Side-chain substitutions in a minibinder against ZapA

The binder covers a largely hydrophobic surface formed by the C-terminal helices of the cell division protein ZapA from Bacteroidota, along with a stretch of strand nearer its N-terminus. The structures and binding effects described here are plausible, but all are computed and none is measured.

Target sequence: MENEEKQNITVKVAGNVFPLEIIGSQEEFYRTAENIFKQKIEYYEKKYTESPRNAIIAMAGYDITVCFLRYINSIDNSNVIRELEELL

Starting binder, 89 residues: GIKDEIRSLESQRRRVLNFKVAPLMIEFQAFLAELDILRALNEGGDEEIEAEIAETIAAAREVLQELQKGLDEADDLQARIDALEAELQ

Predicted starting complex, target first:
């Protein structure tokens, strides 16, 4: 059902570039994650213009972690194991 | 009463999700990130890298087993909540 072909991509996270080999059907997911994190960093950079970059990145990461906790408390996780195993 | 028991079960379910399920999902994602890096580095099918990939997959599957247990526990708590809520009707 899922596309099992592997694909090499490069992602940019907080100004750092690194390669990944991913399941090809998942590229949009990684690109979306890249964009979301970039937007969070930009938000905190504009809000806290005198904060050092490591503090900005920490704020962005913490924000997303809180979103993750809220999400898992609000949804039905009945299929999650099957979906995660397919990513291996 | 019944309402206090429901609140207690709801609190227990949140703790299972926040302190068991969430850390296991984060750990699983870390194994996926490691696999992505290992696979990108494995240009010629290096035996040591292939062995590390296999070990990482095995560890990730163990995390999935624990994750399943946590999700089952949360589902059991929800079922008990639903049963008590039906008694209030």
């Amino acid at each position: 059902m899922e596309n099992e072909e592997k694909q090499n991509i490069t992602v940019k996270v907080a100004g750092n570039v690194f390669p990944l080999e991913i399941i090809g059907s998942q590229e949009e997911f990684y690109r979306t994650a890249e964009n979301i994190f970039k937007q969070k960093i930009e938000y905190y950079e504009k809000k806290y213009t005198e904060s050092p970059r490591n503090a900005i990145i920490a704020m962005a990461g913490y924000d997303i972690t809180v979103c993750f906790l809220r999400y898992i408390n609000s949804i039905d996780n009945s299929n999650v194991i099957r979906e995660l195993e397919e990513l291996l | 009463g019944i309402k206090d028991e429901i609140r207690s079960l709801e609190s227990q379910r949140r703790r299972v999700l926040n302190f068991k399920v969430a850390p296991l999902m984060i750990e699983f994602q870390a194994f996926l990130a490691e696999l992505d890096i290992l696979r990108a580095l494995n240009e010629g099918g290096d035996e040591e890298i292939e062995a590390e990939i296999a070990e990482t997959i095995a560890a990730a599957r163990e995390v999935l087993q624990e994750l399943q247990k946590g999700l089952d526990e949360a589902d059991d708590l929800q079922a008990r909540i639903d049963a008590l809520e039906a008694e209030l009707q």

At the start, the binder's first helix runs from the target's Asn73 and Phe68, past Leu84 and Leu87, to the strand at Leu20 and Glu21. Its second helix lies along the target's Asn77, Val80, Ile81 and Glu85. Each variant is built on and compared with the reference, meaning the most favorable design up to that point. Substituted residues always belong to the binder.

Tyrosine in place of Phe28 is predicted to render the binder neither more nor less potent at binding the target. The ring, on the first helix, still rests against the target's Leu84 and Leu88, and the added hydroxyl forms a hydrogen bond to the backbone of Leu84. The binder's Ala40 also reaches the target's Glu21. These additions bring no clear benefit, and the starting design remains the reference.

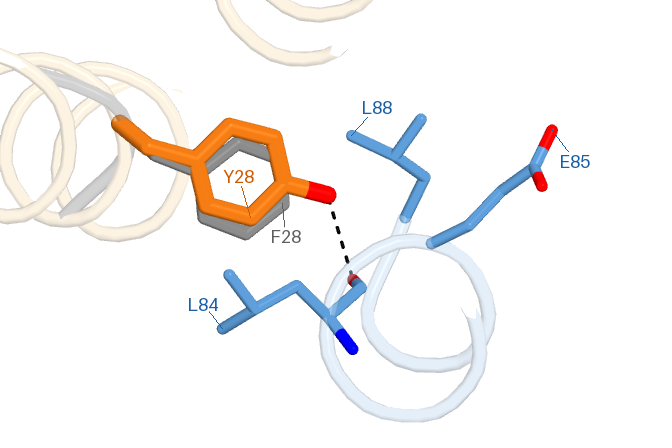
Tyrosine in place of Phe28 beside Leu84, Glu85 and Leu88, with the old side chain in gray, the new one in orange and target residues in blue. Dashes in these pictures mark polar contacts in a single prediction; a bond that most other predictions lack is treated as absent in the text.

For the variant with tryptophan in place of Ala22, the predicted strength of binding shrinks. Alanine sets its methyl group against the target's Phe68, whereas the variant cannot be placed on the target reliably. The likely reason is that a bulky indole has no room where the first helix passes so close. Alanine stays.

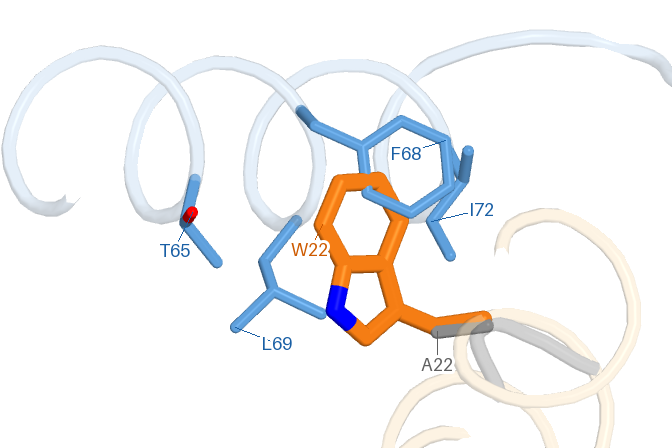
Tryptophan in place of Ala22, overlaid on the reference pose near the target's Thr65, Phe68, Leu69 and Ile72.

Threonine in place of Arg61 appears inconsequential for predicted binding. From the second helix, arginine forms a salt bridge with the target's Glu85 and leans on Leu88. The short threonine loses the bridge and only grazes Leu88. The ion pair may be worth little because water competes for both charges. The reference is unchanged.

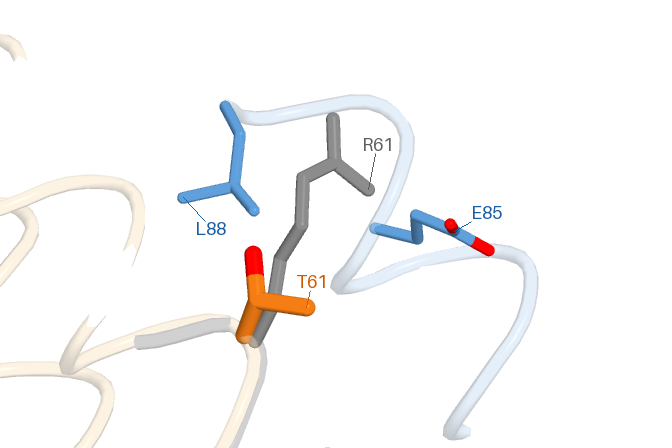
Threonine in place of Arg61, with the target's Glu85 and Leu88.

The variant with tyrosine in place of Leu67 receives a computed verdict of impaired binder. Leucine, on the second helix, makes a hydrophobic contact with the target's Ile81. With tyrosine, the arrangement of the complex is uncertain. A longer, rigid ring with a polar tip probably fits poorly between the helices, and leucine is retained.

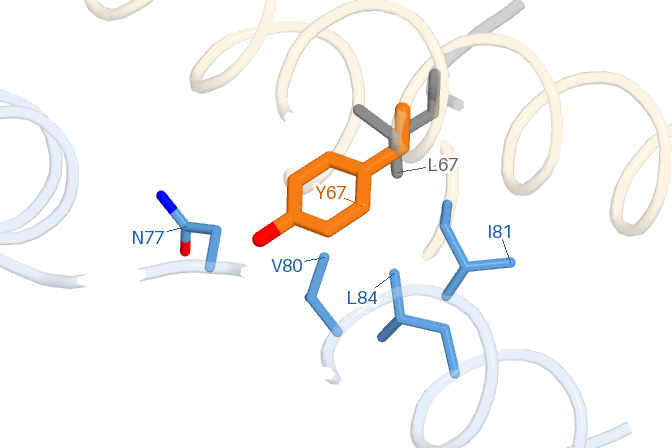
Tyrosine in place of Leu67, overlaid on the reference pose near the target's Asn77, Val80, Ile81 and Leu84.

According to the prediction, proline in place of Ala22 makes the binder worse at holding the target. No dependable binding geometry emerges to replace the one with alanine against the target's Phe68. Proline is small but lacks the amide hydrogen that a helix needs, so it may distort the backbone. Together with the tryptophan result, this suggests a site that needs both compactness and a regular helix. Alanine again stays.

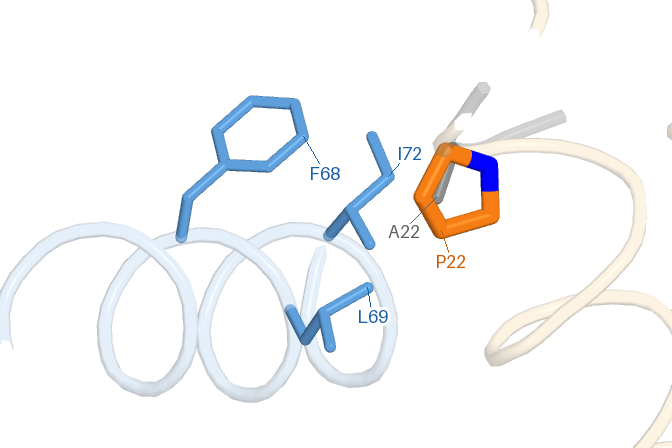
Proline in place of Ala22, with the target's Phe68, Leu69 and Ile72.

Predicted affinity for the variant with glutamine in place of Asn18 stays about the same. Asparagine, on the first helix, hydrogen-bonds to the target's Asn73, while the longer glutamine only brushes Leu69, Ile72 and Asn73. Meanwhile the binder's Arg14 meets the target's Asn73, and its Met25 meets Val80. These contacts may offset the lost bond, or the bond may contribute little. The substitution is not kept.

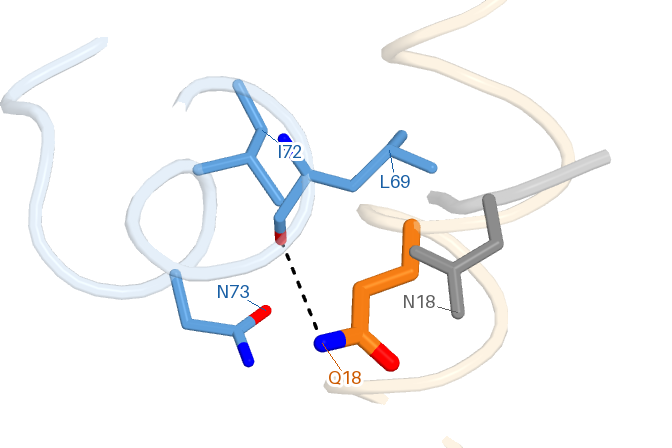
Glutamine in place of Asn18, with the target's Leu69, Ile72 and Asn73.

Glutamine in place of Arg39 leaves the binder's predicted potency essentially where it is. Arginine, on the first helix, touches the target's Glu21 and hydrogen-bonds to the backbone of Leu88, but also sits near the positive Lys6. Glutamine keeps the Glu21 contact and sheds both the bond and the like-charge pairing, effects that plausibly cancel. The binder's Ala22 also slips off the target's Phe68. The reference keeps arginine.

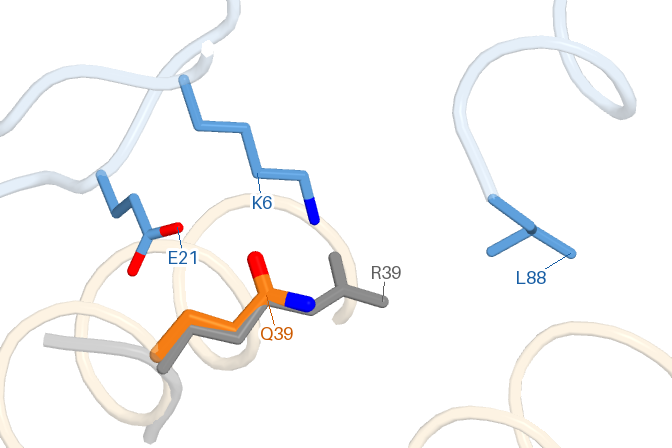
Glutamine in place of Arg39, with the target's Lys6, Glu21 and Leu88.

With glutamate in place of Phe28, arginine in place of Ala40 and isoleucine in place of Arg61, the modelled strength of binding shrinks. The original residues meet the target at Leu84 and Leu88, at Leu20, and at Glu85 and Leu88, respectively. The variant has no trustworthy placement. Putting charges against leucines at positions 28 and 40 could be costly, but blame cannot be assigned to any one substitution. None is carried forward.

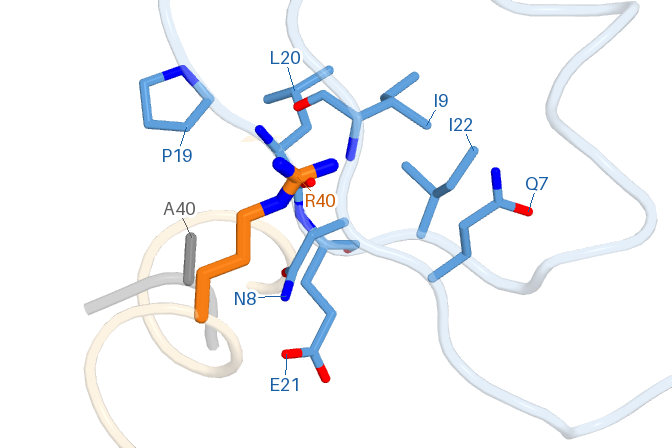
Arginine in place of Ala40, overlaid on the reference pose near the target's Asn8, Pro19, Leu20 and Glu21.

Isoleucine in place of Phe28 appears to make little difference to computed binding. Phenylalanine spans the target's Leu84 and Leu88, while the shorter isoleucine reaches Leu84 alone. A nonaromatic hydrophobic side chain therefore seems adequate here. Phenylalanine remains in the reference.

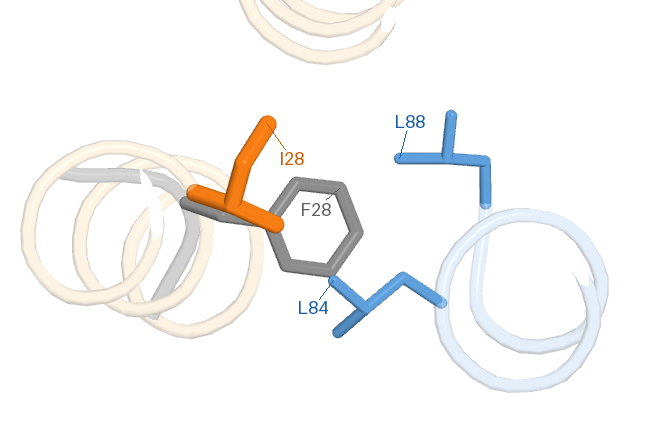
Isoleucine in place of Phe28, with the target's Leu84 and Leu88.

For isoleucine in place of Leu35, the predicted verdict is an improved binder. Both isomers make only glancing contact with the target's Leu88 from the first helix, so the contacts do not explain the gain. This variant becomes the reference.

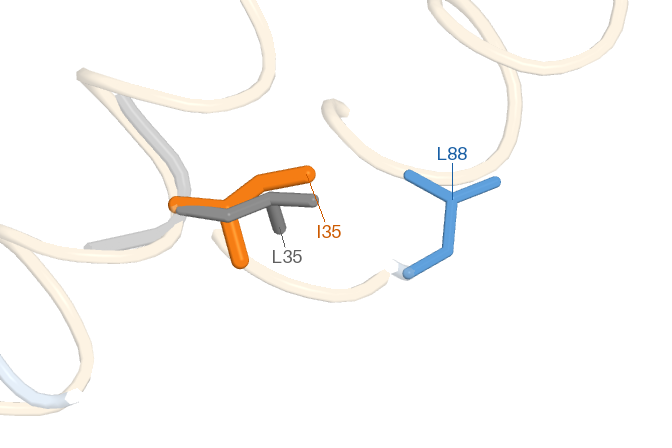
Isoleucine in place of Leu35, with the target's Leu88.

In the prediction, phenylalanine in place of Ile26 makes the binder no better or worse at holding the target. The ring keeps isoleucine's contact with the target's Phe68 and extends to Thr65, and the binder's Met25 picks up the target's Val80. This first-helix site seems to have room for extra hydrophobic bulk without rewarding it. The reference stands.

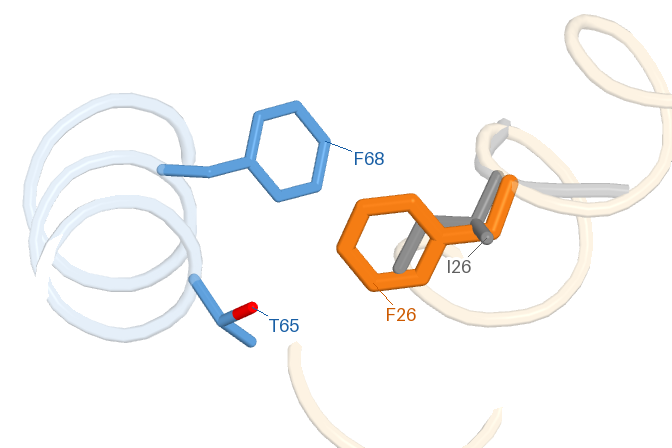
Phenylalanine in place of Ile26, with the target's Thr65 and Phe68.

Predicted affinity with isoleucine in place of Leu32 holds steady. Leucine, on the first helix, lies against the target's Leu87, and isoleucine touches both Leu87 and Leu88. Either branched shape apparently suits this nonpolar end of the target, and leucine stays.

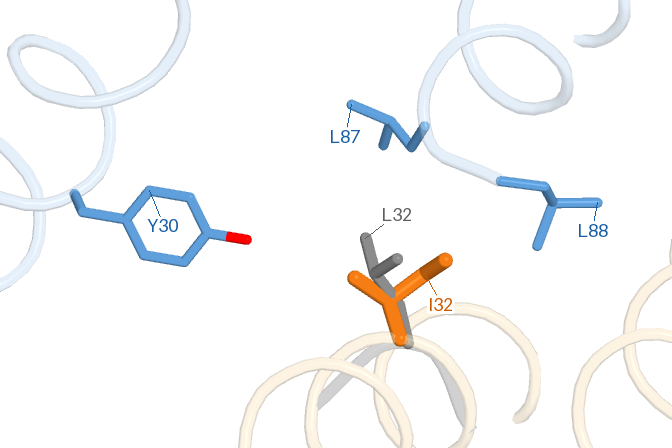
Isoleucine in place of Leu32, with the target's Tyr30, Leu87 and Leu88.

Leucine in place of Phe28, tryptophan in place of Ala33 and isoleucine in place of Leu71 together render the binder about equally potent in the model. Position 28 keeps the target's Leu84 but loses Leu88, and position 71 keeps Asn77 and Ile81 but loses Val80. Tryptophan reaches the target's Phe18 and Leu20, where alanine has no lasting contact.

Neighboring binder residues adjust, with Met25 gaining the target's Val80, Leu32 gaining Leu88, and Leu64 moving from Leu84 to Ile81. Hydrophobic contact seems to be redistributed with no net effect, and the set is not kept.

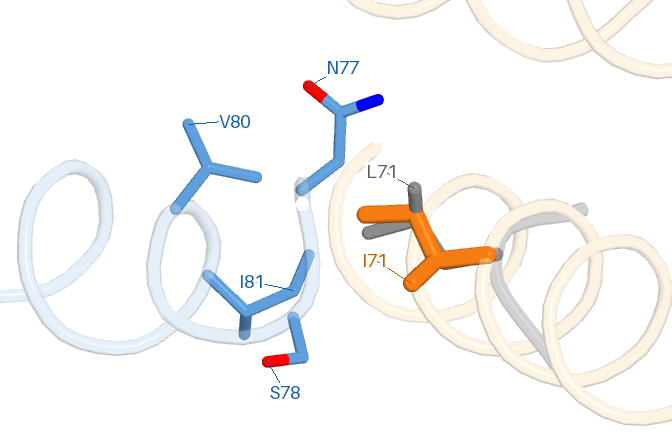
Isoleucine in place of Leu71, with the target's Asn77, Ser78, Val80 and Ile81.

For the variant with asparagine in place of Leu17, leucine in place of Ile26 and alanine in place of Asp36, the predicted strength of binding grows. Asparagine keeps leucine's contact with the target's Asn73 and adds a hydrogen bond, as suits an amide partner. Position 26 stays against the target's Phe68. Alanine gives up aspartate's hydrogen bond to the target's Tyr30 and its side-chain contact with Glu21, but retains the Leu20 contact and the backbone hydrogen bond with Glu21.

Elsewhere, the binder's Arg39 comes against the target's Lys6, and its Asp75 hydrogen-bonds to Asn77. Removing a negative charge from beside Leu20 and the acidic Glu21 may help, though no variant separates the three substitutions. All three enter the reference.

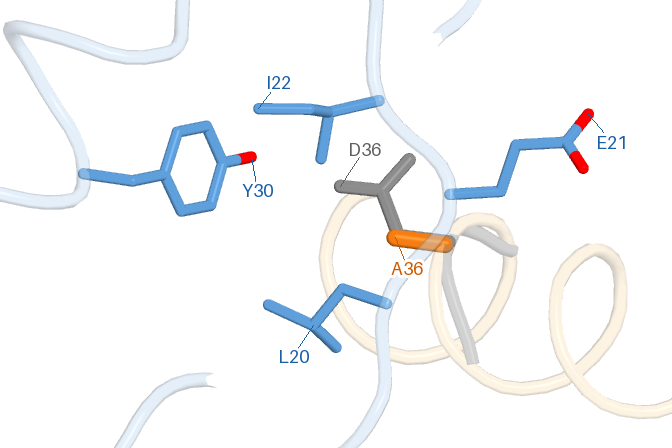
Alanine in place of Asp36, with the target's Leu20, Glu21, Ile22 and Tyr30.

Tyrosine in place of Phe28, made on this newer reference, appears beneficial to predicted binding. As before, the ring covers the target's Leu84 and Leu88 while the hydroxyl bonds to the Leu84 backbone. This time the binder's Leu32 also gains Leu88. The same substitution is neutral in the starting design, so its value seems to depend on the rest of the binder. Tyrosine is carried forward.

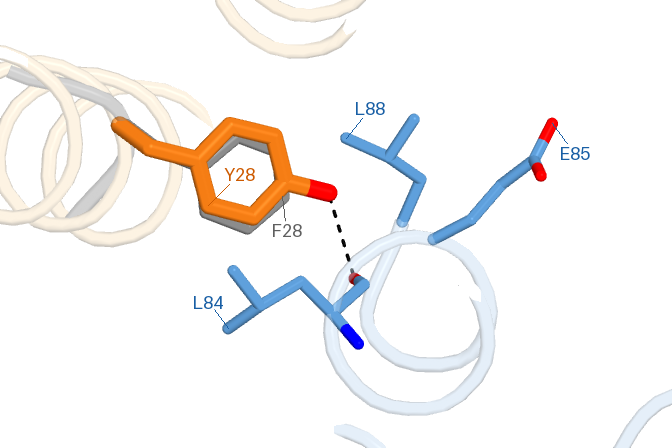
Tyrosine in place of Phe28 on the newer reference, with the target's Leu84, Glu85 and Leu88.

The variant with lysine in place of Leu41 is judged an improved binder in the computation. Neither side chain holds a contact with the target, and the only addition is closer contact between the binder's Asp75 and the target's Asn77. Lysine may suit this spot on the first helix if it faces solvent, but the contacts offer no direct explanation. This variant becomes the reference.

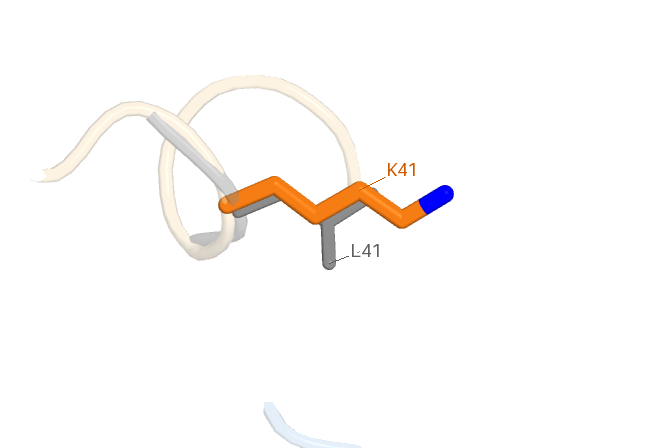
Lysine in place of Leu41, with no target residue near enough to be drawn.

According to the prediction, isoleucine in place of Ala40 makes the binder worse at holding the target. In the reference, alanine sits against the target's Pro19 and Leu20. Isoleucine touches these as well as Asn8 and Glu21, while the binder's Asp75 loses its close fit against the target's Asn77. The extra bulk may crowd the strand and shift the binder, so more contact need not mean a better fit. Alanine stays.

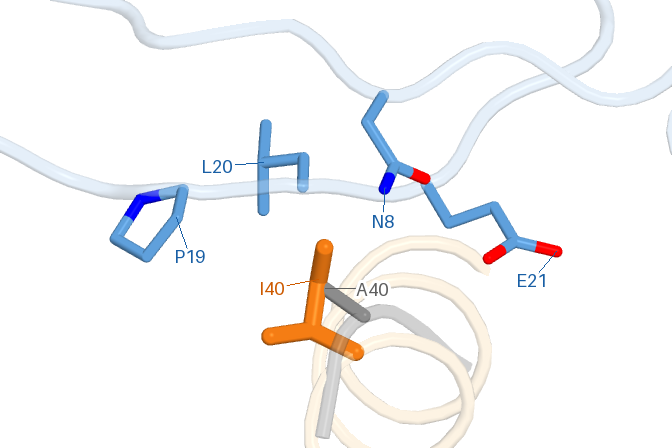
Isoleucine in place of Ala40, with the target's Asn8, Pro19, Leu20 and Glu21.

Predicted affinity for the variant with serine in place of Ala22, arginine in place of Tyr28 and glutamate in place of Gln68 goes down sharply. The reference residues meet the target at Phe68, at Leu84 and Leu88, and at Ile81, respectively, and the variant finds no convincing binding mode. Each substitution brings a hydroxyl or a charge to a hydrophobic patch, which could explain the loss, although their separate effects are unknown. None is kept.

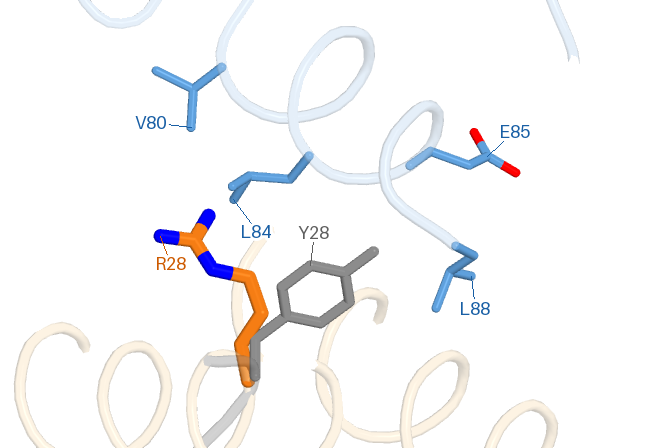
Arginine in place of Tyr28, overlaid on the reference pose near the target's Val80, Leu84, Glu85 and Leu88.

The best design overall is the reference that takes on Lys41. It differs from the start by Asn17, Leu26, Tyr28, Ile35, Ala36 and Lys41, is predicted to bind far better, and has a confidently modelled interface.

Final binder: GIKDEIRSLESQRRRVNNFKVAPLMLEYQAFLAEIAILRAKNEGGDEEIEAEIAETIAAAREVLQELQKGLDEADDLQARIDALEAELQ

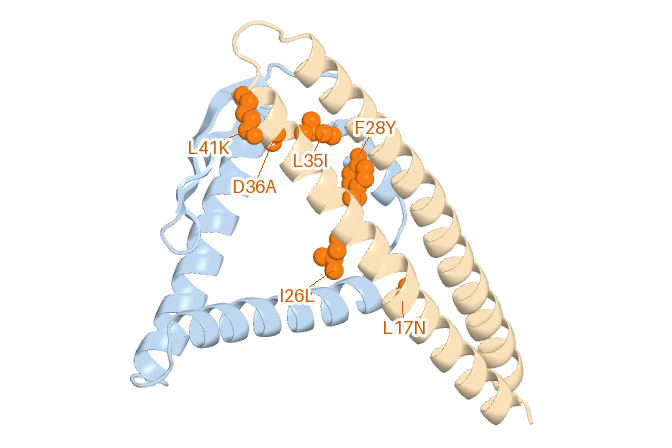
The whole final complex, with the target in pale blue, the binder in pale orange and the side chains that differ from the start as orange spheres.

Against this target, the predictions favor a hydrophobic core with polar partners at its edge. On the binder's first helix, Ala22, Met25 and Leu26 cover the target's Phe68, and Tyr28 and Leu32 cover Leu84, Leu87 and Leu88. On the second, Leu64, Leu67, Gln68 and Leu71 gather around the target's Ile81. Positions 26, 28 and 32 accept more than one hydrophobic shape, with tyrosine preferred at 28 in the later background. At the edge, the binder's Asn17 and Asn18 bond to the target's Asn73, and its Asp75 bonds to Asn77. Along the target's strand, the favored design has small alanines at 36 and 40. Ile35 and Lys41 are also favored, for reasons the contacts leave open, while the side-chain bonds of Asn18, Arg39 and Arg61 each seem dispensable.

The predictions argue against tryptophan or proline at binder position 22, tyrosine at 67 and added bulk at 40. They also caution against placing charges on the target's hydrophobic patches, particularly from position 28, although that evidence comes only from combined substitutions.